The binding site on this D-lactate dehydratase from Dikarya poses a problem of mixed chemistry. Aromatic and aliphatic side chains lie among aspartates and arginines, so a binder has to cover nonpolar surface without stranding nearby charges away from water.

The target sequence is: MPRVLFVFTSANKTLTGSPTGWWMSEAAHPHYILHGKVDVDFASPKGPNPPVDEASTREPIDEESARFWKDPEVKEKLASVRKLSDIDSSDYDAVFYVGGHGPMLDLATDLDNIKLANAFFRSGKITSAVCHGPGALVGVTDASGKSIFAGRNVTGLSNTEEVIFDGVGRIPFLLEDRIKELGGRYSKGADFTTHVVVDGNVITGQNPTSALAVGHAILKALN

The starting design, a helical minibinder of 85 residues, is: SAEERREAIFQEIAEATQELRLAFLEADAIGAGIEEDAEIAAFADEVEEMIDEAEASMTPQERQLMSQMRRAIRRMRRRMRRRHQ

Predicted structure:
């Protein structure tokens, strides 16, 4: 059975000290697409109890997010999340980065994350992310030192979506701008509509609405 | 279709929110006076009314995104209030 690693941020505060974390639906939606068809494991830089963005847990939330947050098996997995430094990429067929502002704050510069993601990417394994999740990949390169984004069709949270999420000034960089700076062929759909880009083994989704379709794209790529 | 109409309404609200935020950022950068801030506040009222009118017909994900739009508008109003008293 294929194995997929979900990576969660360990950051709980933005640059201005406001609460943040990982975004509920961006874990829940891919989880229930994959659950029962592949094995899903969780990891984070600091391990147990990766901080959810509390705004994403409050009503209104969709059925899958509500189910995920109440699921005792999910709660137990989140409480026993492994540290990235303890993960061996050879145990997995795919990695998926859950979004929220958090990845921009810790995963983007985390040396254990960059080492792990390099191993996934360079071995040709599925390397995937949604929303701000591609921020975890800004330091990732091939064996020659070329960015994972360079010359690749890719997406992530757009600058206009970032304005709506009130993220400008609270995160260290704008994701769309950084992807372009690294040589990515960035594309986007209309704000908060589904947009997923598959380019070889790299799968990216633009926004929270895209998380379900990223889950489907990962599952398709594993078959 | 009803789905297409719902999506169009959501996009209209998202576009209005972006336009409002852009207008606010421009006014904030130049230190706009009371008249300009009153125009921005009136536009904010209009966007919040659009959100209020559409909310019951939206999907849970769309409602959650609209909740983030309201939060951004509330922060904007607080900043304008502080500028003038």
């Amino acid at each position: 059975m294929p194995r997929v690693l979900f990576v969660f941020t360990s950051a709980n505060k933005t640059l201005t000290g406001s609460p943040t974390g990982w975004w509920m639906s961006e874990a829940a939606h891919p989880h229930y697409i994959l659950h029962g068809k592949v094995d899903v494991d969780f990891a984070s830089p600091k391990g147990p109890n990766p901080p959810v963005d509390e705004a994403s847990t409050r009503e209104p939330i969709d059925e899958e997010s509500a189910r995920f947050w109440k699921d005792p098996e999910v709660k137990e997995k989140l409480a026993s999340v492994r540290k990235l430094s303890d993960i061996d990429s050879s145990d997995y067929d795919a990695v998926f980065y859950v979004g929220g502002h958090g990845p921009m704050l810790d995963l983007a510069t985390d040396l254990d994350n960059i080492k792990l993601a390099n191993a996934f990417f360079r071995s040709g394994k599925i390397t995937s992310a949604v929303c701000h999740g591609p921020g975890a990949l800004v330091g990732v390169t091939d064996a020659s030192g070329k960015s994972i984004f360079a010359g690749r069709n890719v997406t992530g949270l757009s600058n206009t979506e970032e304005v709506i999420f009130d993220g400008v000034g609270r995160i260290p960089f704008l994701l769309e701008d950084r992807i372009k700076e690294l040589g990515g062929r960035y594309s986007k759909g209309a704000d908060f509509t589904t947009h997923v880009v598959v380019d070889g083994n790299v799968i990216t989704g633009q926004n929270p609405t895209s998380a379900l379709a990223v889950g489907h794209a990962i599952l398709k790529a594993l078959n | 279709s009803a789905e297409e109409r719902r999506e169009a309404i959501f996009q209209e609200i998202a576009e209005a929110t972006q336009e409002l935020r852009l207008a606010f950022l421009e006014a904030d950068a130049i230190g706009a006076g009371i008249e300009e801030d009153a125009e921005i506040a009136a536009f904010a009222d209009e966007v919040e009314e659009m959100i209020d009118e559409a909310e019951a017909s939206m999907t849970p994900q769309e409602r959650q995104l609209m909740s983030q739009m309201r939060r951004a508008i509330r922060r904007m109003r607080r900043r304008m209030r502080r500028r003038h008293q």

All structures and binding changes described here are computed predictions, not measurements. Each variant is compared with its parent, the best design up to that point.

Following p.Gln18Leu + p.Arg21Met, the complex with the target is predicted to be far less stable. In the parent's first helix, Gln18 rests on target Ile164, while Arg21 lies against target Val163 and forms a salt bridge with Asp166. Both replacements are nonpolar, but the variant cannot be placed reliably, and neither substitution can be blamed individually.

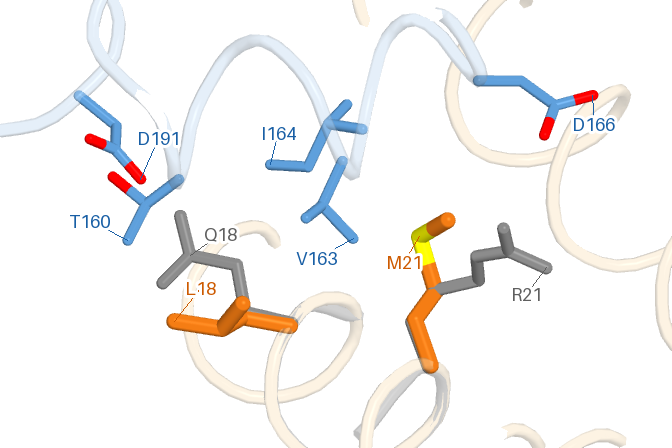
Substitutions p.Gln18Leu + p.Arg21Met are laid onto the parent's pose, with old side chains in gray, new ones in orange and target Thr160, Val163, Ile164 and Asp166 in blue. Dashes in these pictures mark polar contacts in a single prediction; a bond that most other predictions lack is treated as absent in the text.

The p.Leu65Lys variant of the binder loses much of its predicted affinity. Leu65, in the binder's third helix, sits against target Phe165 and Phe192, and with lysine there no dependable binding mode emerges. The likely cause is the cost of pressing a charged group into a nonpolar patch.

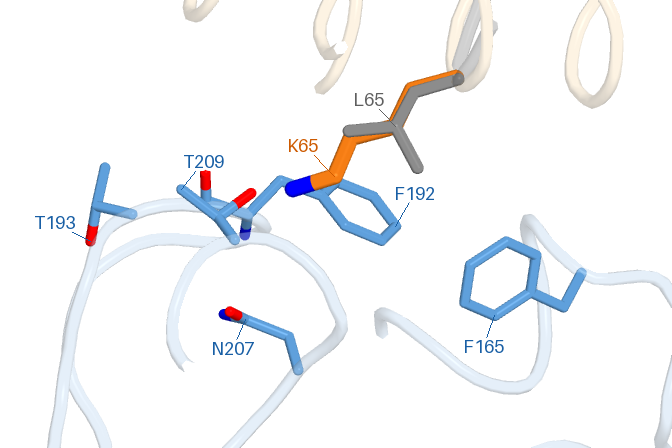
Substitution p.Leu65Lys is laid onto the parent's pose near target Phe165 and Phe192.

The p.Gln61Tyr + p.Arg75Trp variant is expected to leave the binder far less able to bind the target. Parent Gln61 only grazes the target around His29 and Pro208, while Arg75 pairs with target Asp166, close to the like charge of Arg170. Added bulk or the missing salt bridge could be responsible, but the variant's placement is too uncertain to tell.

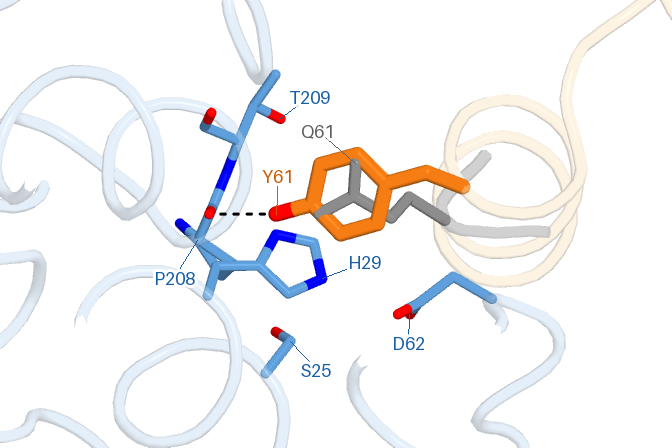
Substitution p.Gln61Tyr is shown with target Ser25, His29, Asp62, Pro208 and Thr209.

Following p.Pro60His + p.Arg63Phe, the modelled complex is much less stable. In the parent, binder Pro60 meets target Asp62, and binder Arg63 leans on target Pro60. Aromatic rings may fit poorly against this loop, although there is no trustworthy structure of the variant to confirm it.

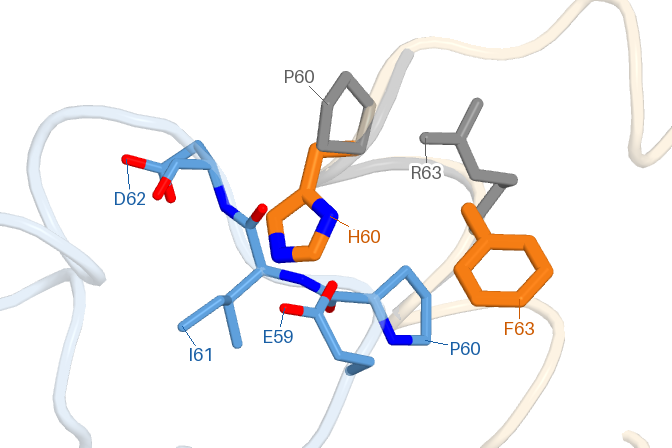
Substitutions p.Pro60His + p.Arg63Phe are overlaid on the parent's pose beside target Glu59, Pro60, Ile61 and Asp62.

The p.Gln18Leu + p.Leu65Asp variant shows a large loss of predicted affinity. Its orientation on the target is unresolved. Aspartate would put a charge where binder Leu65 meets target Phe165 and Phe192, so the lysine result makes it the likelier cause, though the effect of binder Leu18 is not separated here.

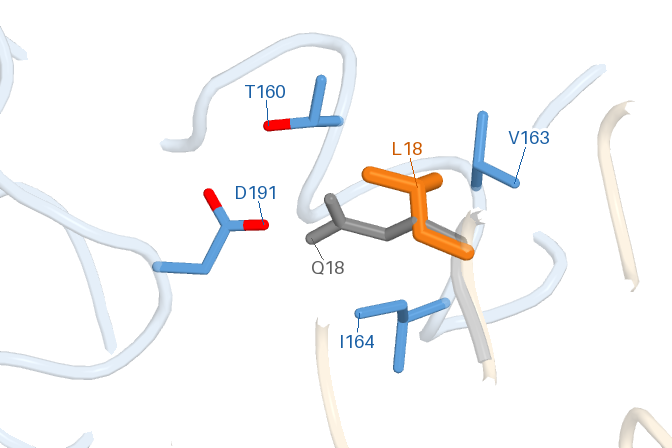
Substitution p.Gln18Leu is overlaid on the parent's pose near target Thr160, Val163 and Ile164.

The p.Glu7Arg + p.Gln64Met variant is predicted to be less able to bind the target. Parent Glu7 has no lasting target contact, whereas Gln64 touches target Trp23 and Pro60 and hydrogen bonds to the backbone of Ser56 and Pro60. With no reliable pose for the variant, the charge reversal and the change to methionine cannot be disentangled.

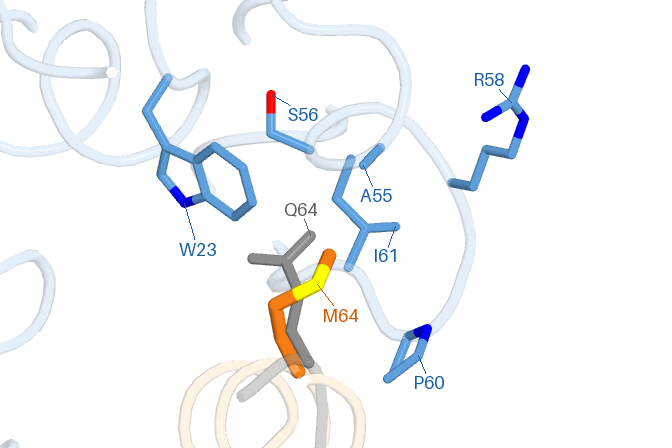
Substitution p.Gln64Met is shown with target Trp23, Ser56 and Pro60.

Following p.Leu65Ile + p.Met76Gln, the computed complex is far more stable. Binder Ile65 keeps leucine's contacts with target Phe165 and Phe192, and binder Gln76 brushes target Asp166 where methionine had no steady partner. Binder Gln64 also gains a hydrogen bond to target Trp23. Isoleucine's branching may suit the rings, or glutamine the charged edge, but neither is tested alone. Both substitutions pass into the new parent.

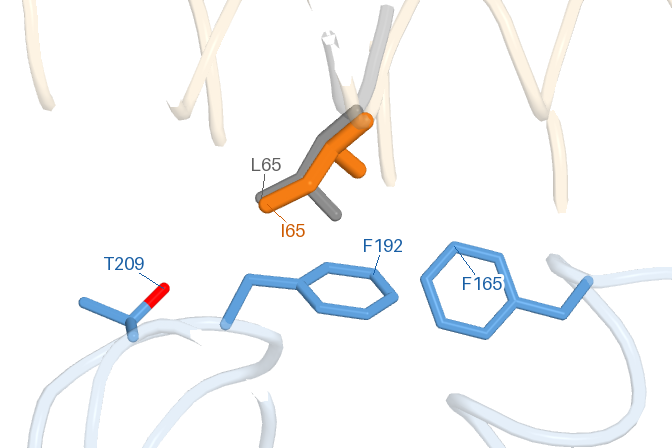
Substitution p.Leu65Ile is shown with target Phe165, Phe192 and Thr209.

The p.Gln18Leu variant gains greatly in predicted affinity. In this parent Gln18 contacts target Thr160 and Ile164. Leucine keeps both and adds Val163, although binder Ala72 loses contact with target Asp166. A hydrocarbon probably matches this methyl-rich surface better than an amide does. The earlier losses involving Leu18 therefore seem to reflect its accompanying substitutions or the different parent. Leu18 is carried forward.

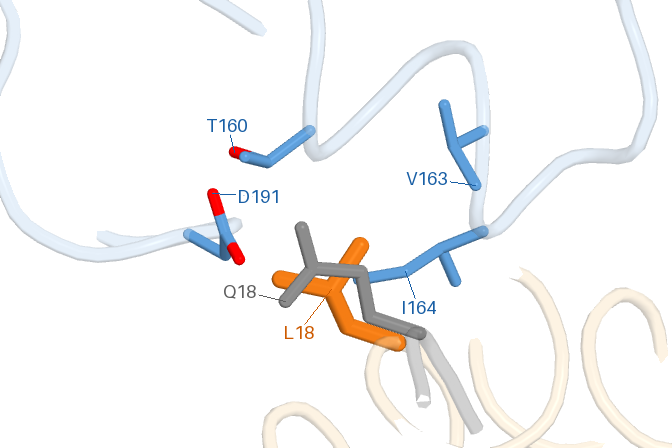
Substitution p.Gln18Leu is shown with target Thr160, Val163 and Ile164.

The p.Gln61Ser + p.Met69His variant is expected to bind the target far more weakly. Binder Ser61 lacks glutamine's hydrogen bond to the backbone of target Pro208, and the bond from binder Gln64 to target Trp23 also disappears. Binder His69 still meets target Ile164 and Phe192, but is more polar and rigid than methionine. Either the shorter reach or a poorer nonpolar match could explain the loss.

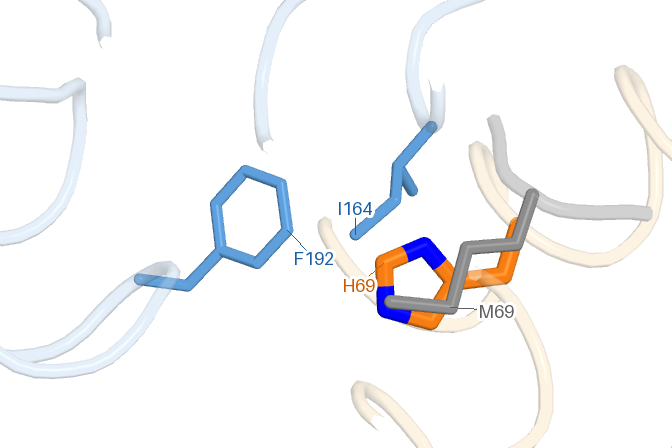
Substitution p.Met69His is shown with target Ile164 and Phe192.

Following p.Gln64Val, the complex is predicted to be about equally stable. Valine gives up glutamine's hydrogen bonds to target Trp23 and the backbone of Ser56 and Pro60, and lies against target Pro60 and Ile61. Nonpolar packing apparently offsets the lost bonds, whose net value is often small where water competes. The parent keeps Gln64.

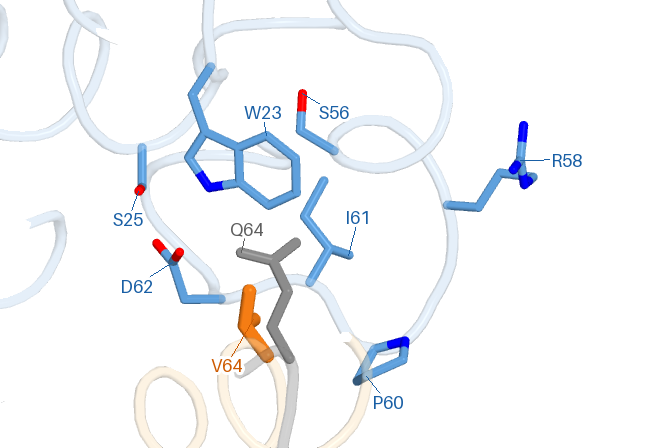
Substitution p.Gln64Val is shown with target Trp23, Ser56, Pro60 and Ile61.

The p.Arg21Gln variant gains predicted affinity. Arginine's salt bridge with target Asp166 and its hydrogen bond to the Val163 backbone give way to packing against Val163 and Ile164. Binder Thr17 and Ala72 now reach target Ile164 and Phe165, respectively, and binder Gln76 hydrogen bonds to target Asp166, while binder Gln64 releases target Ser56. The smaller side chain may let both helices settle more closely. Gln21 joins the parent.

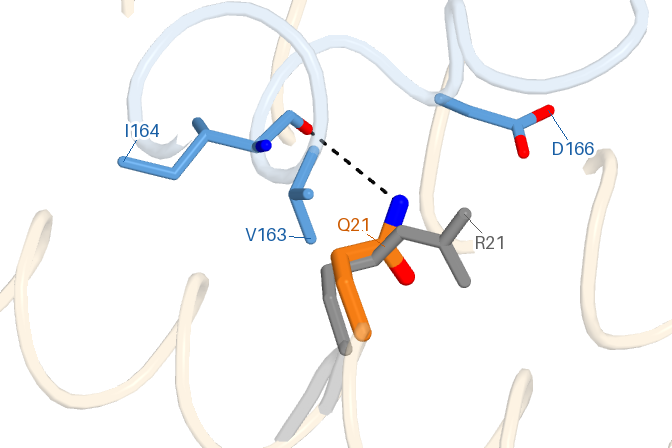
Substitution p.Arg21Gln is shown with target Val163, Ile164 and Asp166.

The p.Met69Ser variant is expected to leave the binder less able to bind. Methionine spans target Ile164 and Phe192, whereas serine only skims Ile164 and Phe165. Binder Gln64 regains its bond to the backbone of target Ser56, but this apparently cannot replace the missing nonpolar bulk.

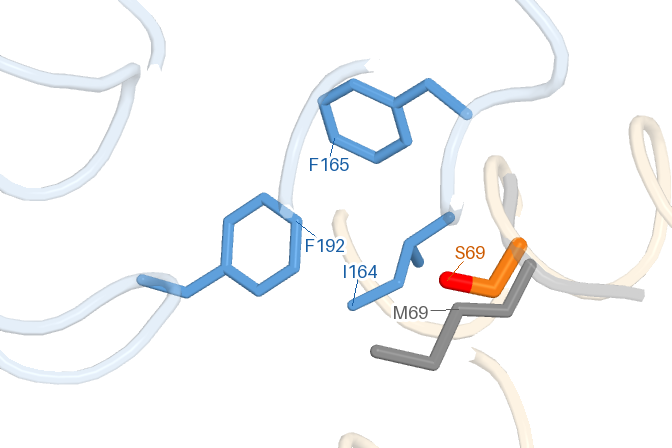
Substitution p.Met69Ser is shown with target Ile164, Phe165 and Phe192.

Following p.Gln11Glu, the modelled stability is essentially unchanged. The hydrogen bond from binder Gln11 to the backbone of target Asp191 is lost without replacement, as is the packing of binder Arg75 against target Arg170. Both contacts seem dispensable, and the substitution is not retained.

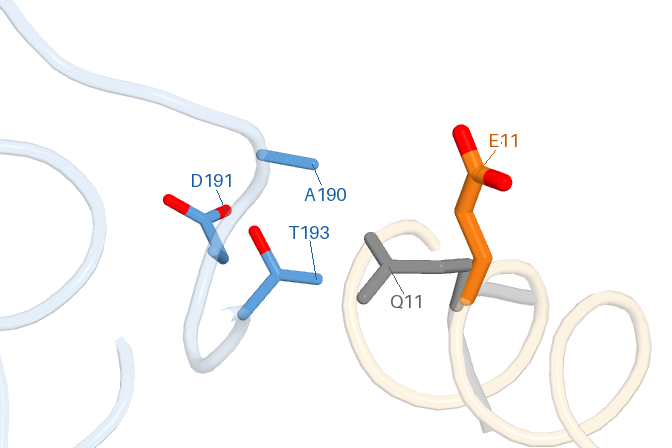
Substitution p.Gln11Glu is shown with target Ala190, Asp191 and Thr193.

The p.Arg71Tyr variant roughly keeps its predicted affinity. Arginine makes only glancing contact with target Ala55, and tyrosine finds no steady partner, which suggests a peripheral position. The parent stays as it is.

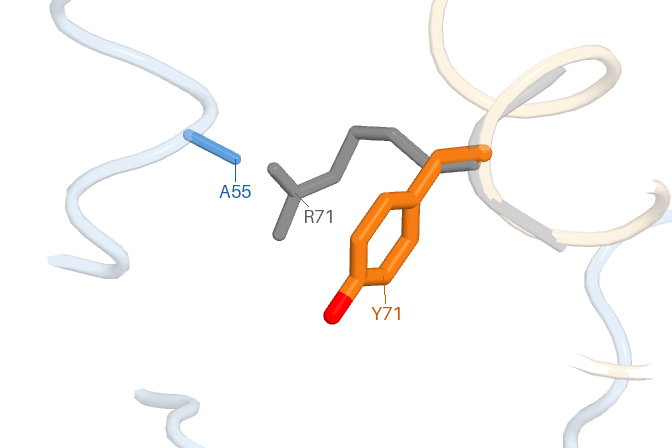
Substitution p.Arg71Tyr is shown with target Ala55.

The p.Gln21Asn + p.Gln68Met variant is predicted to bind about as well as the parent. Binder Asn21 hydrogen bonds to the backbone of target Val163 and Ile164, and binder Met68 covers target Trp23 and Phe165 as glutamine does. Binder Leu25 gains contact with target Val163, while binder Gln76 loses its bond to target Asp166. These changes may cancel, and neither substitution is kept.

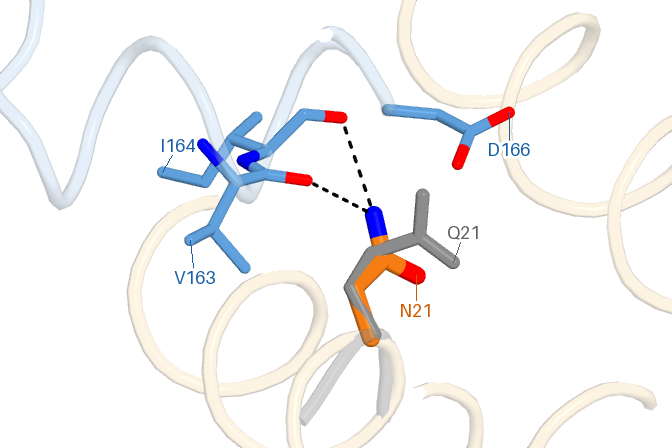
Substitution p.Gln21Asn is shown with target Val163, Ile164 and Asp166.

Following p.Phe10Leu, the computed complex is about as stable as before. Leucine scarcely reaches target Phe192, on which phenylalanine rests, but binder Ala14 comes into contact with that ring and may compensate. Phe10 remains in the parent.

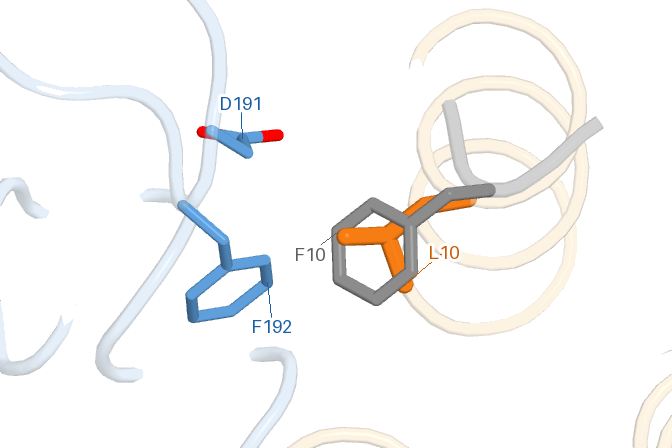
Substitution p.Phe10Leu is shown with target Asp191 and Phe192.

The p.Gln68Val + p.Gln76Lys variant has much the same predicted affinity. Binder Val68 preserves the contacts with target Trp23 and Phe165, and binder Lys76 exchanges a hydrogen bond with target Asp166 for a salt bridge. Each seems to fill its predecessor's role, and neither is carried forward.

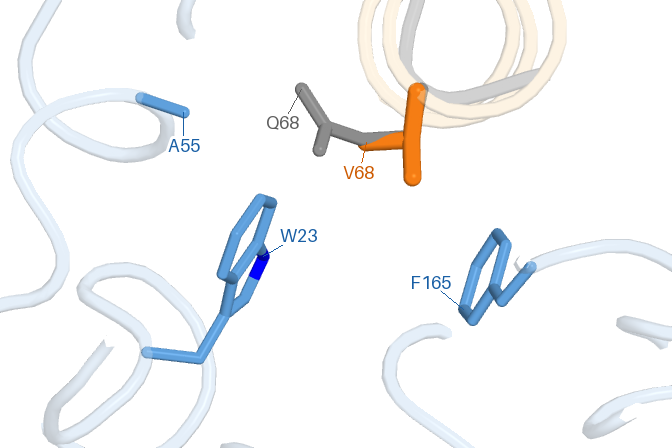
Substitution p.Gln68Val is shown with target Trp23, Ala55 and Phe165.

The p.Gln64Ile + p.Arg75Tyr variant is expected to be less able to bind the target. Binder Ile64 trades glutamine's hydrogen bonds for packing along target Pro60, Ile61 and Asp62, while binder Pro60 and Arg63 lose their contacts with that loop. Binder Tyr75 cannot form arginine's salt bridge with target Asp166, and the one from binder Arg79 also disappears. The tolerance of valine at position 64 points toward the lost charge pairing, but the larger isoleucine could also disturb the fit.

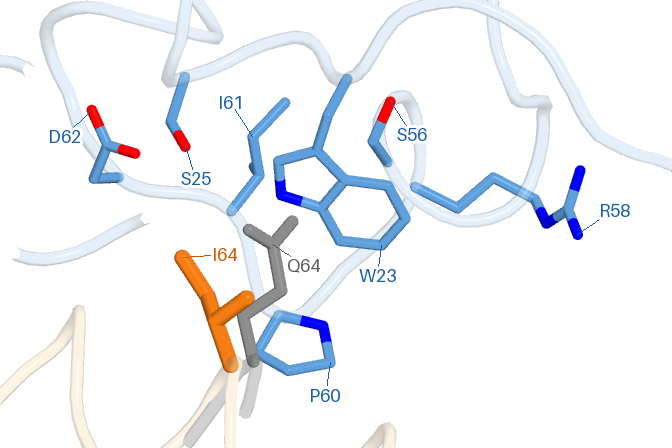
Substitution p.Gln64Ile is shown with target Trp23, Pro60, Ile61 and Asp62.

The best design overall carries p.Gln18Leu + p.Arg21Gln + p.Leu65Ile + p.Met76Gln. Its interface is modelled with confidence, and it is predicted to bind far better than the starting design.

Its sequence is: SAEERREAIFQEIAEATLELQLAFLEADAIGAGIEEDAEIAAFADEVEEMIDEAEASMTPQERQIMSQMRRAIRRQRRRMRRRHQ

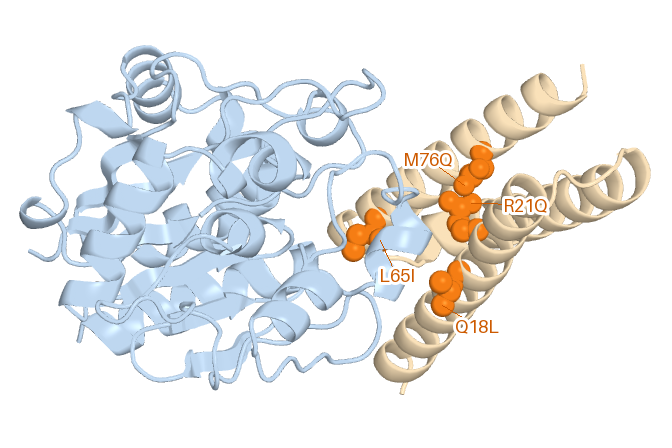
The whole final complex is shown with the target in pale blue, the binder in pale orange and the side chains that differ from the start as orange spheres.

For this target, the predictions favor a nonpolar center built from two binder helices. Leu18 covers target Thr160, Val163 and Ile164, Ile65 meets target Phe165 and Phe192, and Met69 spans target Ile164 and Phe192. Beside them, binder position 21 does better with a neutral amide than with arginine, despite the salt bridge that arginine offers.

At the edge, the favored design surrounds target Asp166 with polar and basic side chains from binder Arg75, Gln76 and Arg79. Binder position 68 accepts glutamine, methionine or valine against target Trp23 and Phe165 in the combinations tested, position 64 accepts glutamine or valine, and positions 10, 11 and 71 each tolerate the substitution tried.

The predictions disfavor a charge at binder position 65 and a small polar residue at 69. Aromatic replacements at 60, 61, 63, 69 and 75 also warrant caution, although that evidence comes only from paired substitutions.